# Design review: a minibinder against pokeweed Lectin-C

Target, Lectin-C from Phytolacca americana (possibly a single domain): APVCGVRASGRVCPDGYCCSQWGYCGTTEEYCGKGCQSQCDYNRCGKEFGGKECHDELCCSQYGWCGNSDGHCGEGCQSQCSYWRCGKDFGGRLCTEDMCCSQYGWCGLTDDHCEDGCQSQCDLPT

Starting binder, 72 residues: DNEEIVEAFVEYFEKSGDKDVNVLAEIMEFYIKRGILSLREAFKVLRKVLKKGLISFEEALKLRKLIRKLSQ

The two are predicted to dock like this:
Amino acid sequence: APVCGVRASGRVCPDGYCCSQWGYCGTTEEYCGKGCQSQCDYNRCGKEFGGKECHDELCCSQYGWCGNSDGHCGEGCQSQCSYWRCGKDFGGRLCTEDMCCSQYGWCGLTDDHCEDGCQSQCDLPT
Amino acid sequence: DNEEIVEAFVEYFEKSGDKDVNVLAEIMEFYIKRGILSLREAFKVLRKVLKKGLISFEEALKLRKLIRKLSQ
């Protein structure tokens, strides 16, 4: 049975998730696109969306989309633009997704991030 | 680190048909609990299969979470 939308007494999805045209909760285009009943701006952000910041610390692109690519976090980024940055030079920021913080303040999963010089969320204690 | 066992896991995964990180984690768990594979070695396997393009970055994140649970 539907869990959100008109057929579920107008209930909205938890965590800001989009309510699909069929009354189910999700975050992909099937839920947030055509026919979306509520919270359809889950993946939107920035000045055109009231200054909304993205879920999961994602970058807000110049076009108002949430993501972590260079297109989201680089030139024109509106908010949370340090998604890939971490460590002492970035206020002690911890990487999302349990990624390692390299000695140079970058989030990632390579040896350079997770071994010698790793600042946080490392493979093993030093 | 025992590079022989690390390469054995990488070769196993490289030759597997389905490239399923959940299966890899289950096999690693079996050997970790028996003291044959260390956590450091398991993370090295992860980084090698990622470097070889055998898994996506998202799959690497998932595998990392599975391996770290074994340290708890």

The site is a loop-rich, acidic surface, where target Glu97, Asp98, Asp111, Glu115 and Asp123 lie alongside hydrophobic Met99, Leu109 and Leu124. The starting binder meets it with Arg40, Phe43 and Arg47 from helix 3, and Phe57, Leu61, Arg64 and Arg68 from helix 4.

Every structure, gain, loss and neutral result here is computed, not measured. Each mutant is built on and compared with the baseline, the best design up to that point.

## 1. p.Leu46Asn

With p.Leu46Asn, predicted binding is stronger, and this mutant becomes the baseline. Neither side chain at this helix 3 position holds a target contact. Elsewhere, binder Leu50, Leu61 and Arg64 gain packing against target Leu109, Met99 and Asp98, respectively, while binder Arg47 loses its packing against target Asp111. The smaller, polar residue may let the helices settle differently.

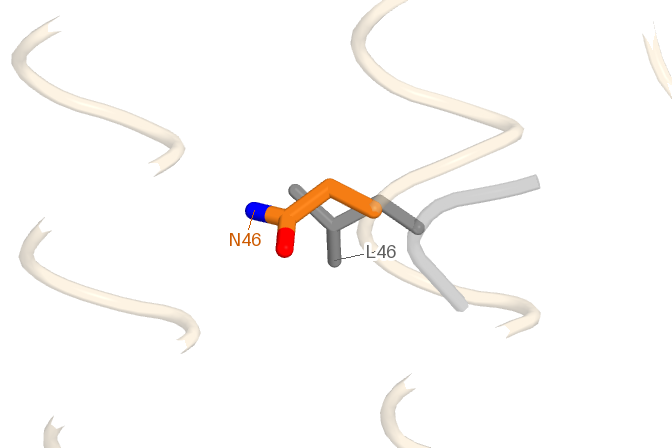
Binder p.Leu46Asn, with the old side chain gray and the new orange; target residues, blue when drawn, are too distant to appear. In every panel, a dashed line is a polar contact in that particular model; only those that persist from model to model count as bonds in the text.

## 2. p.Glu11Asp/p.Glu29Lys/p.Lys69Arg

The combination p.Glu11Asp/p.Glu29Lys/p.Lys69Arg is predicted to be harmless, and the baseline stays. These positions, in helices 1, 2 and 4, have no lasting target contact before or after. Binder Lys44 gains a salt bridge to target Glu115, but the extra charge pair brings no evident net benefit.

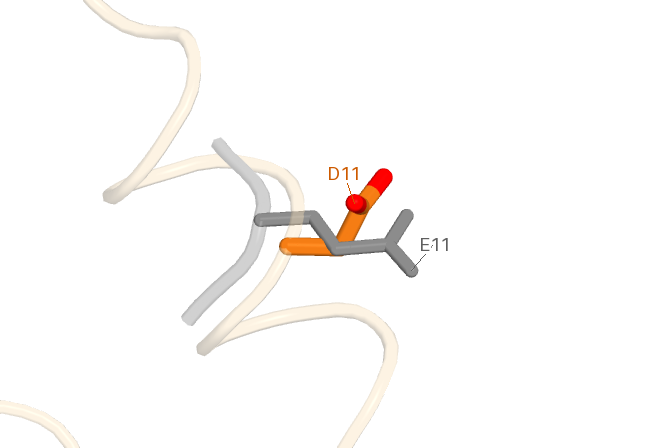
Binder p.Glu11Asp, with no target residue in range.

## 3. p.Val49Ile

Predicted binding is essentially unchanged by p.Val49Ile, which is not kept. The substitution adds one carbon to a helix 3 side chain that does not engage the target in either form. Its neighbour Leu50 loses contact with target Leu109, apparently at little cost here.

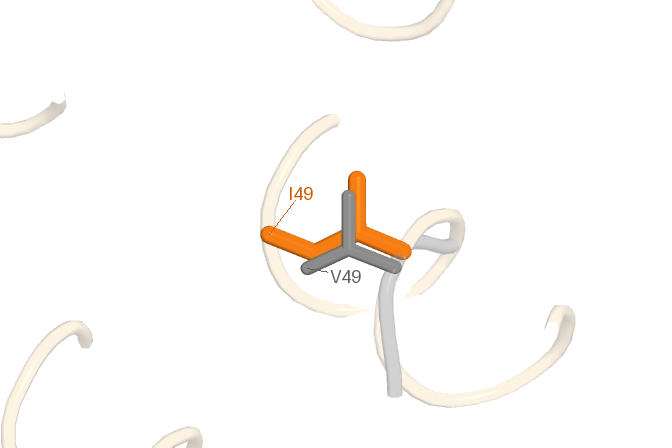
Binder p.Val49Ile, with no target residue near enough to draw.

## 4. p.Leu61Arg

The modelled interaction gets far weaker with p.Leu61Arg, so the baseline keeps leucine. From helix 4, Leu61 rests against target Glu97, Met99 and Leu109; the mutant cannot be placed reliably on the target. Although arginine might seem a good partner for Glu97, the likely problem is a long, charged group forced against two hydrophobic side chains.

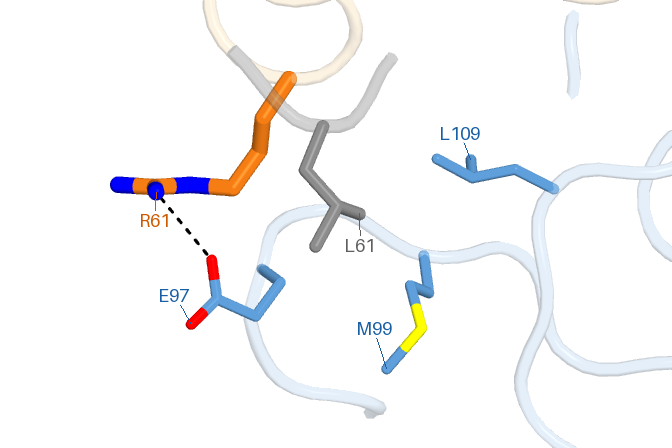
Binder p.Leu61Arg beside target Glu97, Met99 and Leu109.

## 5. p.Lys48Arg/p.Glu58Gln

Together, p.Lys48Arg/p.Glu58Gln are predicted to be helpful, and both enter the baseline. Neither position 48 in helix 3 nor position 58 in helix 4 touches the target consistently, before or after, so contacts do not explain the gain. Removing a negative charge could suit this acidic site, but neither substitution is tested alone.

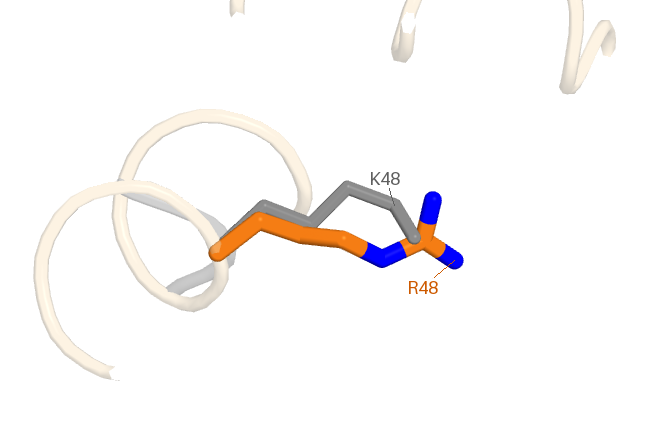
Binder p.Lys48Arg, with no target residue nearby.

## 6. p.Glu26Lys/p.Glu59Gln/p.Ser71Gly

The modelled interaction holds steady with p.Glu26Lys/p.Glu59Gln/p.Ser71Gly, and none is carried forward. Old and new residues alike, in helices 2 and 4, lack stable target contacts. The binder becomes more positive, which suggests that net charge alone is not enough to improve it.

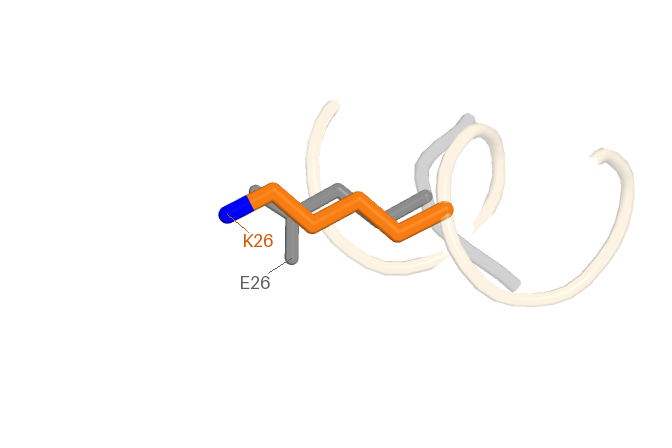
Binder p.Glu26Lys, with the target out of range.

## 7. p.Arg47Gln

With p.Arg47Gln, predicted binding is much weaker, and arginine stays. In the baseline, this helix 3 residue forms salt bridges with target Asp111, Glu115 and Asp123 and lies against target Leu109, Thr110 and Cys114. The mutant has no dependable bound arrangement. Glutamine can donate hydrogen bonds, but it probably lacks the reach and charge to satisfy this acidic cluster.

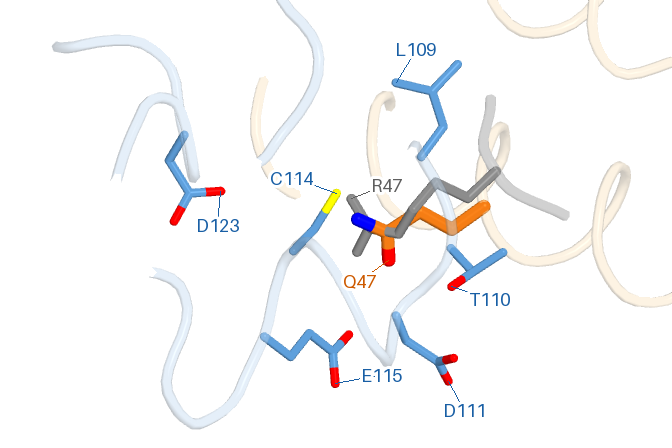
Binder p.Arg47Gln among target Leu109, Thr110, Asp111, Cys114, Glu115 and Asp123.

## 8. p.Glu29Lys/p.Val49Ile

The pair p.Glu29Lys/p.Val49Ile is predicted to be harmful and is dropped. Neither position, in helices 2 and 3, makes a persistent target contact. Binder Leu50 loses target Leu109, but it did so without penalty in mutant 3, so that is an incomplete explanation. Both substitutions appeared in neutral mutants on an earlier baseline; their pairing or the changed background may matter.

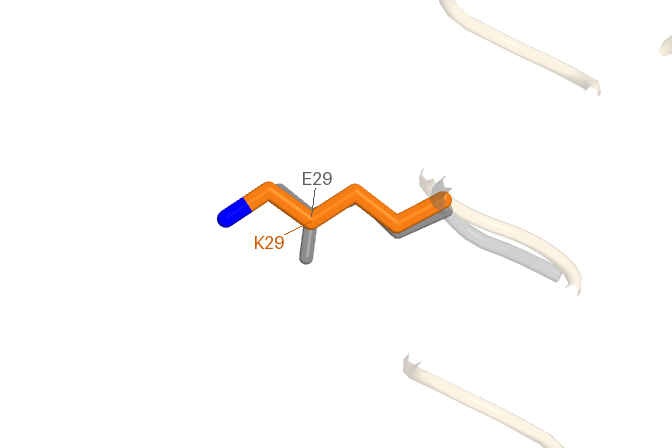
Binder p.Glu29Lys, with no target residue close enough to show.

## 9. p.Arg47Leu/p.Lys65His/p.Arg68Asn

For p.Arg47Leu/p.Lys65His/p.Arg68Asn, the modelled interaction is far weaker, and the baseline stands. Besides the Arg47 network, the mutant gives up two basic residues of helix 4. Lys65 pairs with target Glu97, while Arg68 pairs with target Asp98 and hydrogen-bonds to the target backbone at Cys122 and Asp123. No trustworthy complex emerges. Lost charge complementarity is a plausible cause, though each substitution's share is unknown.

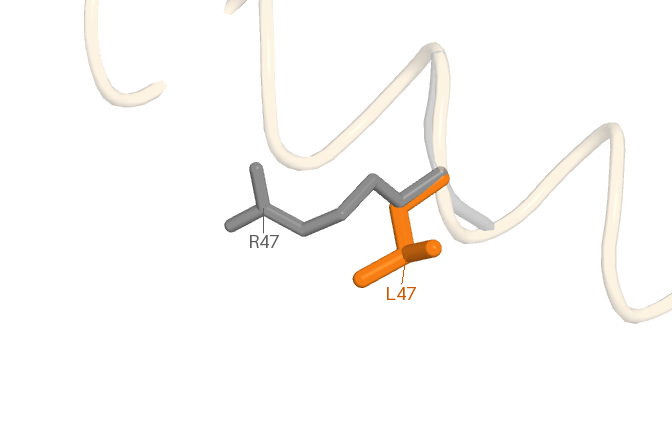
Binder p.Arg47Leu, with the old binder overlaid on the new pose and no target residue in range.

## 10. p.Arg47Leu/p.Phe57Tyr

Predicted binding becomes much weaker with p.Arg47Leu/p.Phe57Tyr, and neither is kept. Leucine cannot replace the salt bridges of Arg47. In helix 4, tyrosine adds a hydroxyl to a ring that sat against target Met99 and Leu109. The mutant's placement is uncertain, and because losing Arg47 could account for the result, tyrosine's own effect remains open.

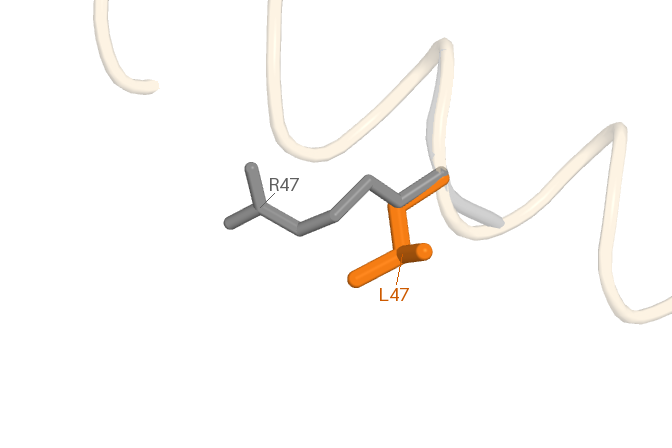
Binder p.Arg47Leu after superposing the old binder on the new pose, with no target residue nearby.

## 11. p.Lys19Gly/p.Val23Lys/p.Lys33Glu

The modelled interaction gets slightly stronger with p.Lys19Gly/p.Val23Lys/p.Lys33Glu, which becomes the baseline. Position 19 is in a loop and the others are in helix 2, all without regular target contact in either version. An effect on the binder's own fold is possible, but the contacts leave this small gain unexplained.

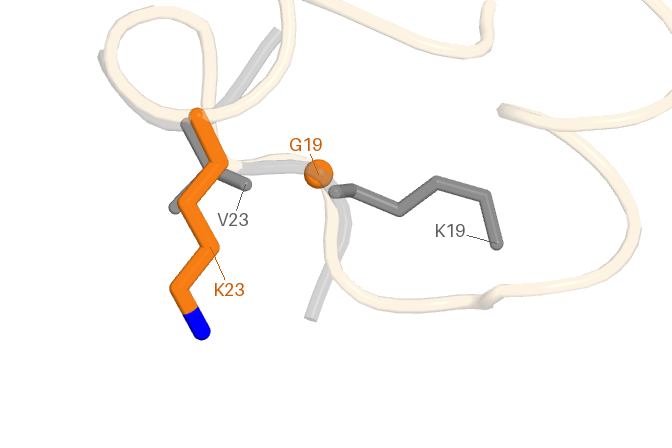
Binder p.Lys19Gly/p.Val23Lys, with the target too distant to draw.

## 12. p.Arg40Lys/p.Leu70Phe

With p.Arg40Lys/p.Leu70Phe, predicted binding is about the same, so the baseline is retained. Lys40 in helix 3 leans on target Leu124 as arginine did, suggesting that either aliphatic stem will serve. Position 70 in helix 4 remains unengaged. Binder Arg64 loses its packing against target Asp98 and its hydrogen bond to the backbone of target Cys122, with no clear penalty.

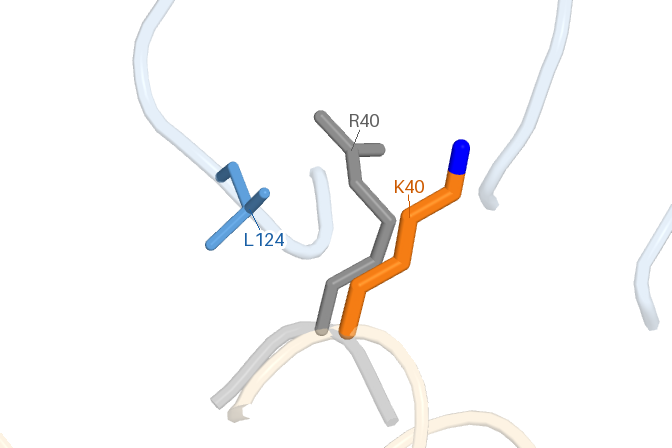
Binder p.Arg40Lys beside target Leu124.

## 13. p.Phe43Leu

The substitution p.Phe43Leu is predicted to be very harmful and is discarded. Leucine still meets target Asp123 from helix 3, and binder Leu61 and Arg68 gain packing against target Met99 and Asp98, respectively. Binder Leu50 loses target Leu109, and binder Arg64 loses the same contacts as in mutant 12. Those losses were tolerated separately, so they explain little by themselves. The broad aromatic ring may provide a fit that leucine cannot.

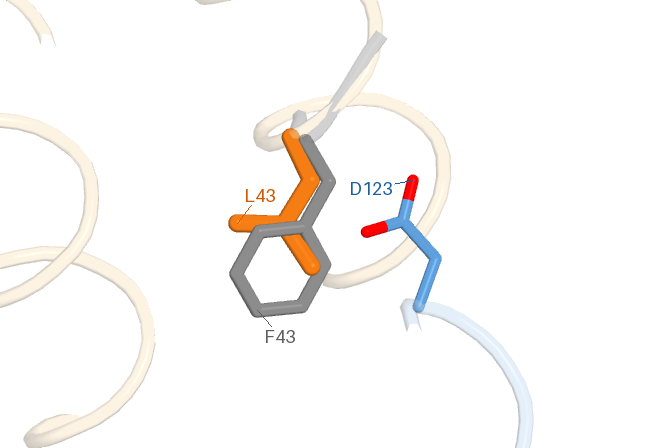
Binder p.Phe43Leu next to target Asp123.

## 14. p.Leu50Phe

Predicted binding is far weaker with p.Leu50Phe, and leucine remains. Leu50 in helix 3 touches target Leu109, whereas phenylalanine finds no lasting partner. Binder Arg40, Arg47 and Phe57 lose packing against target Leu124, Cys114 and Met99, respectively, while binder Leu39, Arg47 and Lys65 gain it against target Leu124, Asp111 and Asp98. This reshuffling suggests that the bulkier ring does not fit and shifts the interface.

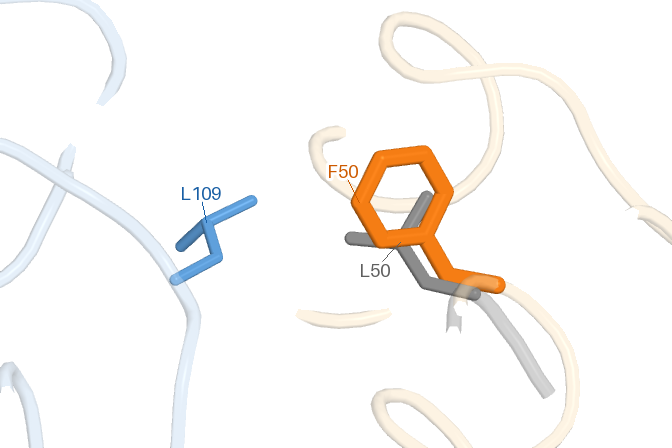
Binder p.Leu50Phe with target Leu109.

## 15. p.Arg47His/p.Arg68Phe

The modelled interaction gets much weaker with p.Arg47His/p.Arg68Phe, leaving the baseline in place. Both arginines formed salt bridges to the target, and the mutant has no convincing bound position. Histidine is shorter and mostly neutral, while a phenyl ring cannot hydrogen-bond to the target backbone as Arg68 did. Either change may contribute, although mutant 7 shows that replacing Arg47 can be enough.

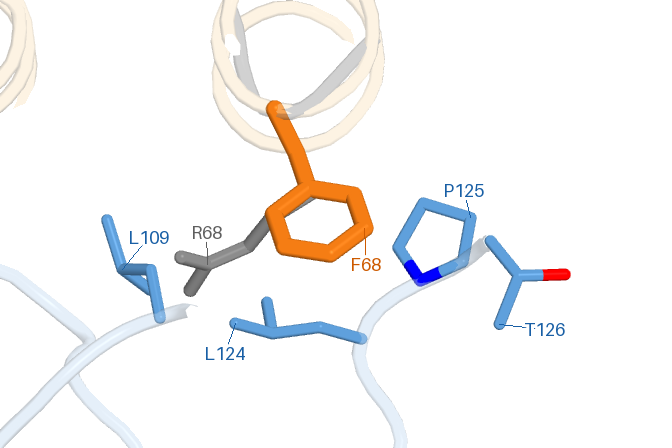
Binder p.Arg68Phe with target Leu109, Leu124, Pro125 and Thr126, the old binder overlaid on the new pose.

## 16. p.Leu61Met/p.Arg64Phe

Combining p.Leu61Met/p.Arg64Phe is predicted to be severely harmful, and both helix 4 substitutions are rejected. Binder Leu61 lay against target Glu97 and Leu109. Binder Arg64 formed salt bridges with target Asp98 and Asp123, packed against Asp98 and Leu109, and hydrogen-bonded to the target backbone at Asp98, Gln121 and Cys122. The mutant cannot be positioned with confidence. Losing this polar network seems the likelier cause, but methionine is not tested separately.

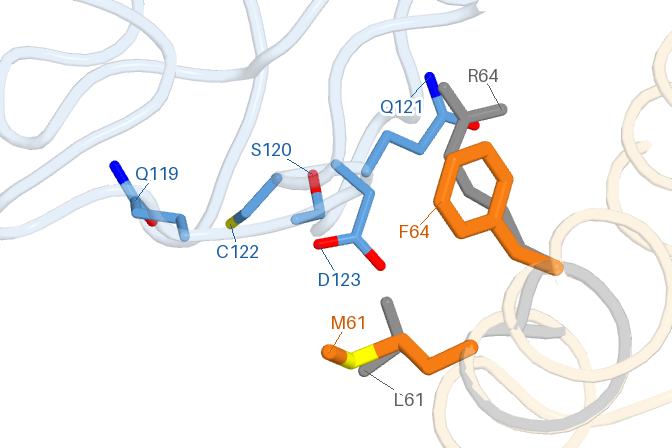
Binder p.Leu61Met/p.Arg64Phe with target Gln119 through Asp123, the old binder superposed on the new pose.

## 17. p.Ser38Thr/p.Leu63Phe

With p.Ser38Thr/p.Leu63Phe, predicted binding is weaker, and the baseline is unchanged. Neither the loop residue at 38 nor the helix 4 residue at 63 holds a target contact in either form. Binder Leu61 gains packing against target Met99, which does not account for the decline. The larger side chains might disturb the binder's own packing.

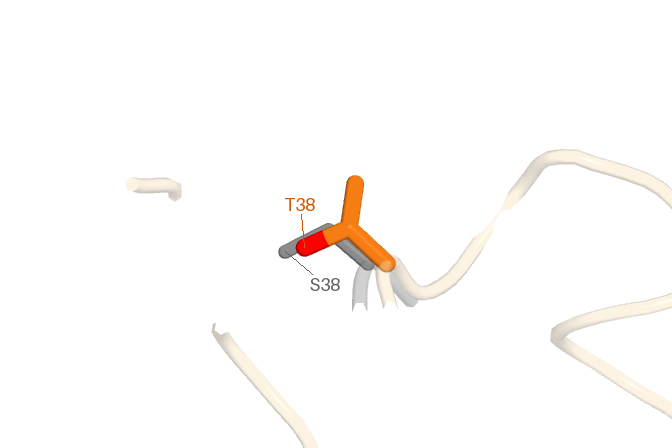
Binder p.Ser38Thr, with no target residue in range.

## The resulting design and what the target favors

The best design is mutant 11, carrying p.Lys19Gly/p.Val23Lys/p.Lys33Glu/p.Leu46Asn/p.Lys48Arg/p.Glu58Gln. Its predicted binding is far stronger than that of the starting binder, and its interface is modelled with moderate confidence.

Final sequence: DNEEIVEAFVEYFEKSGDGDVNKLAEIMEFYIERGILSLREAFKVNRRVLKKGLISFQEALKLRKLIRKLSQ

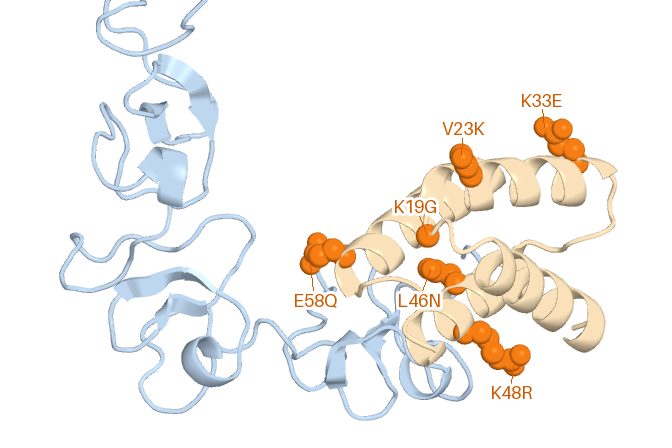
The final complex, with the target pale blue, the binder pale orange and side chains that differ from the start as orange spheres.

The predictions favor long, basic side chains placed against the target's acids. Binder Arg47, spanning target Asp111, Glu115 and Asp123, has the clearest support. Binder Arg64 and Arg68 combine salt bridges with hydrogen bonds to the target backbone, and binder Lys65 pairs with target Glu97, though these three are changed only in combinations.

The predictions also favor closely fitted nonpolar residues: binder Leu50, Phe57 and Leu61 around target Leu109, with Phe57 also covering target Met99, and the ring of binder Phe43 against target Asp123. Binder position 40 appears to accept arginine or lysine.

Every retained substitution lies at a position without steady target contact, so the models favor preserving the contact face and varying its surroundings, although such changes can also be neutral or harmful. They argue against removing the salt-bridging arginines, putting a charge at 61, enlarging Leu50 or shrinking Phe43.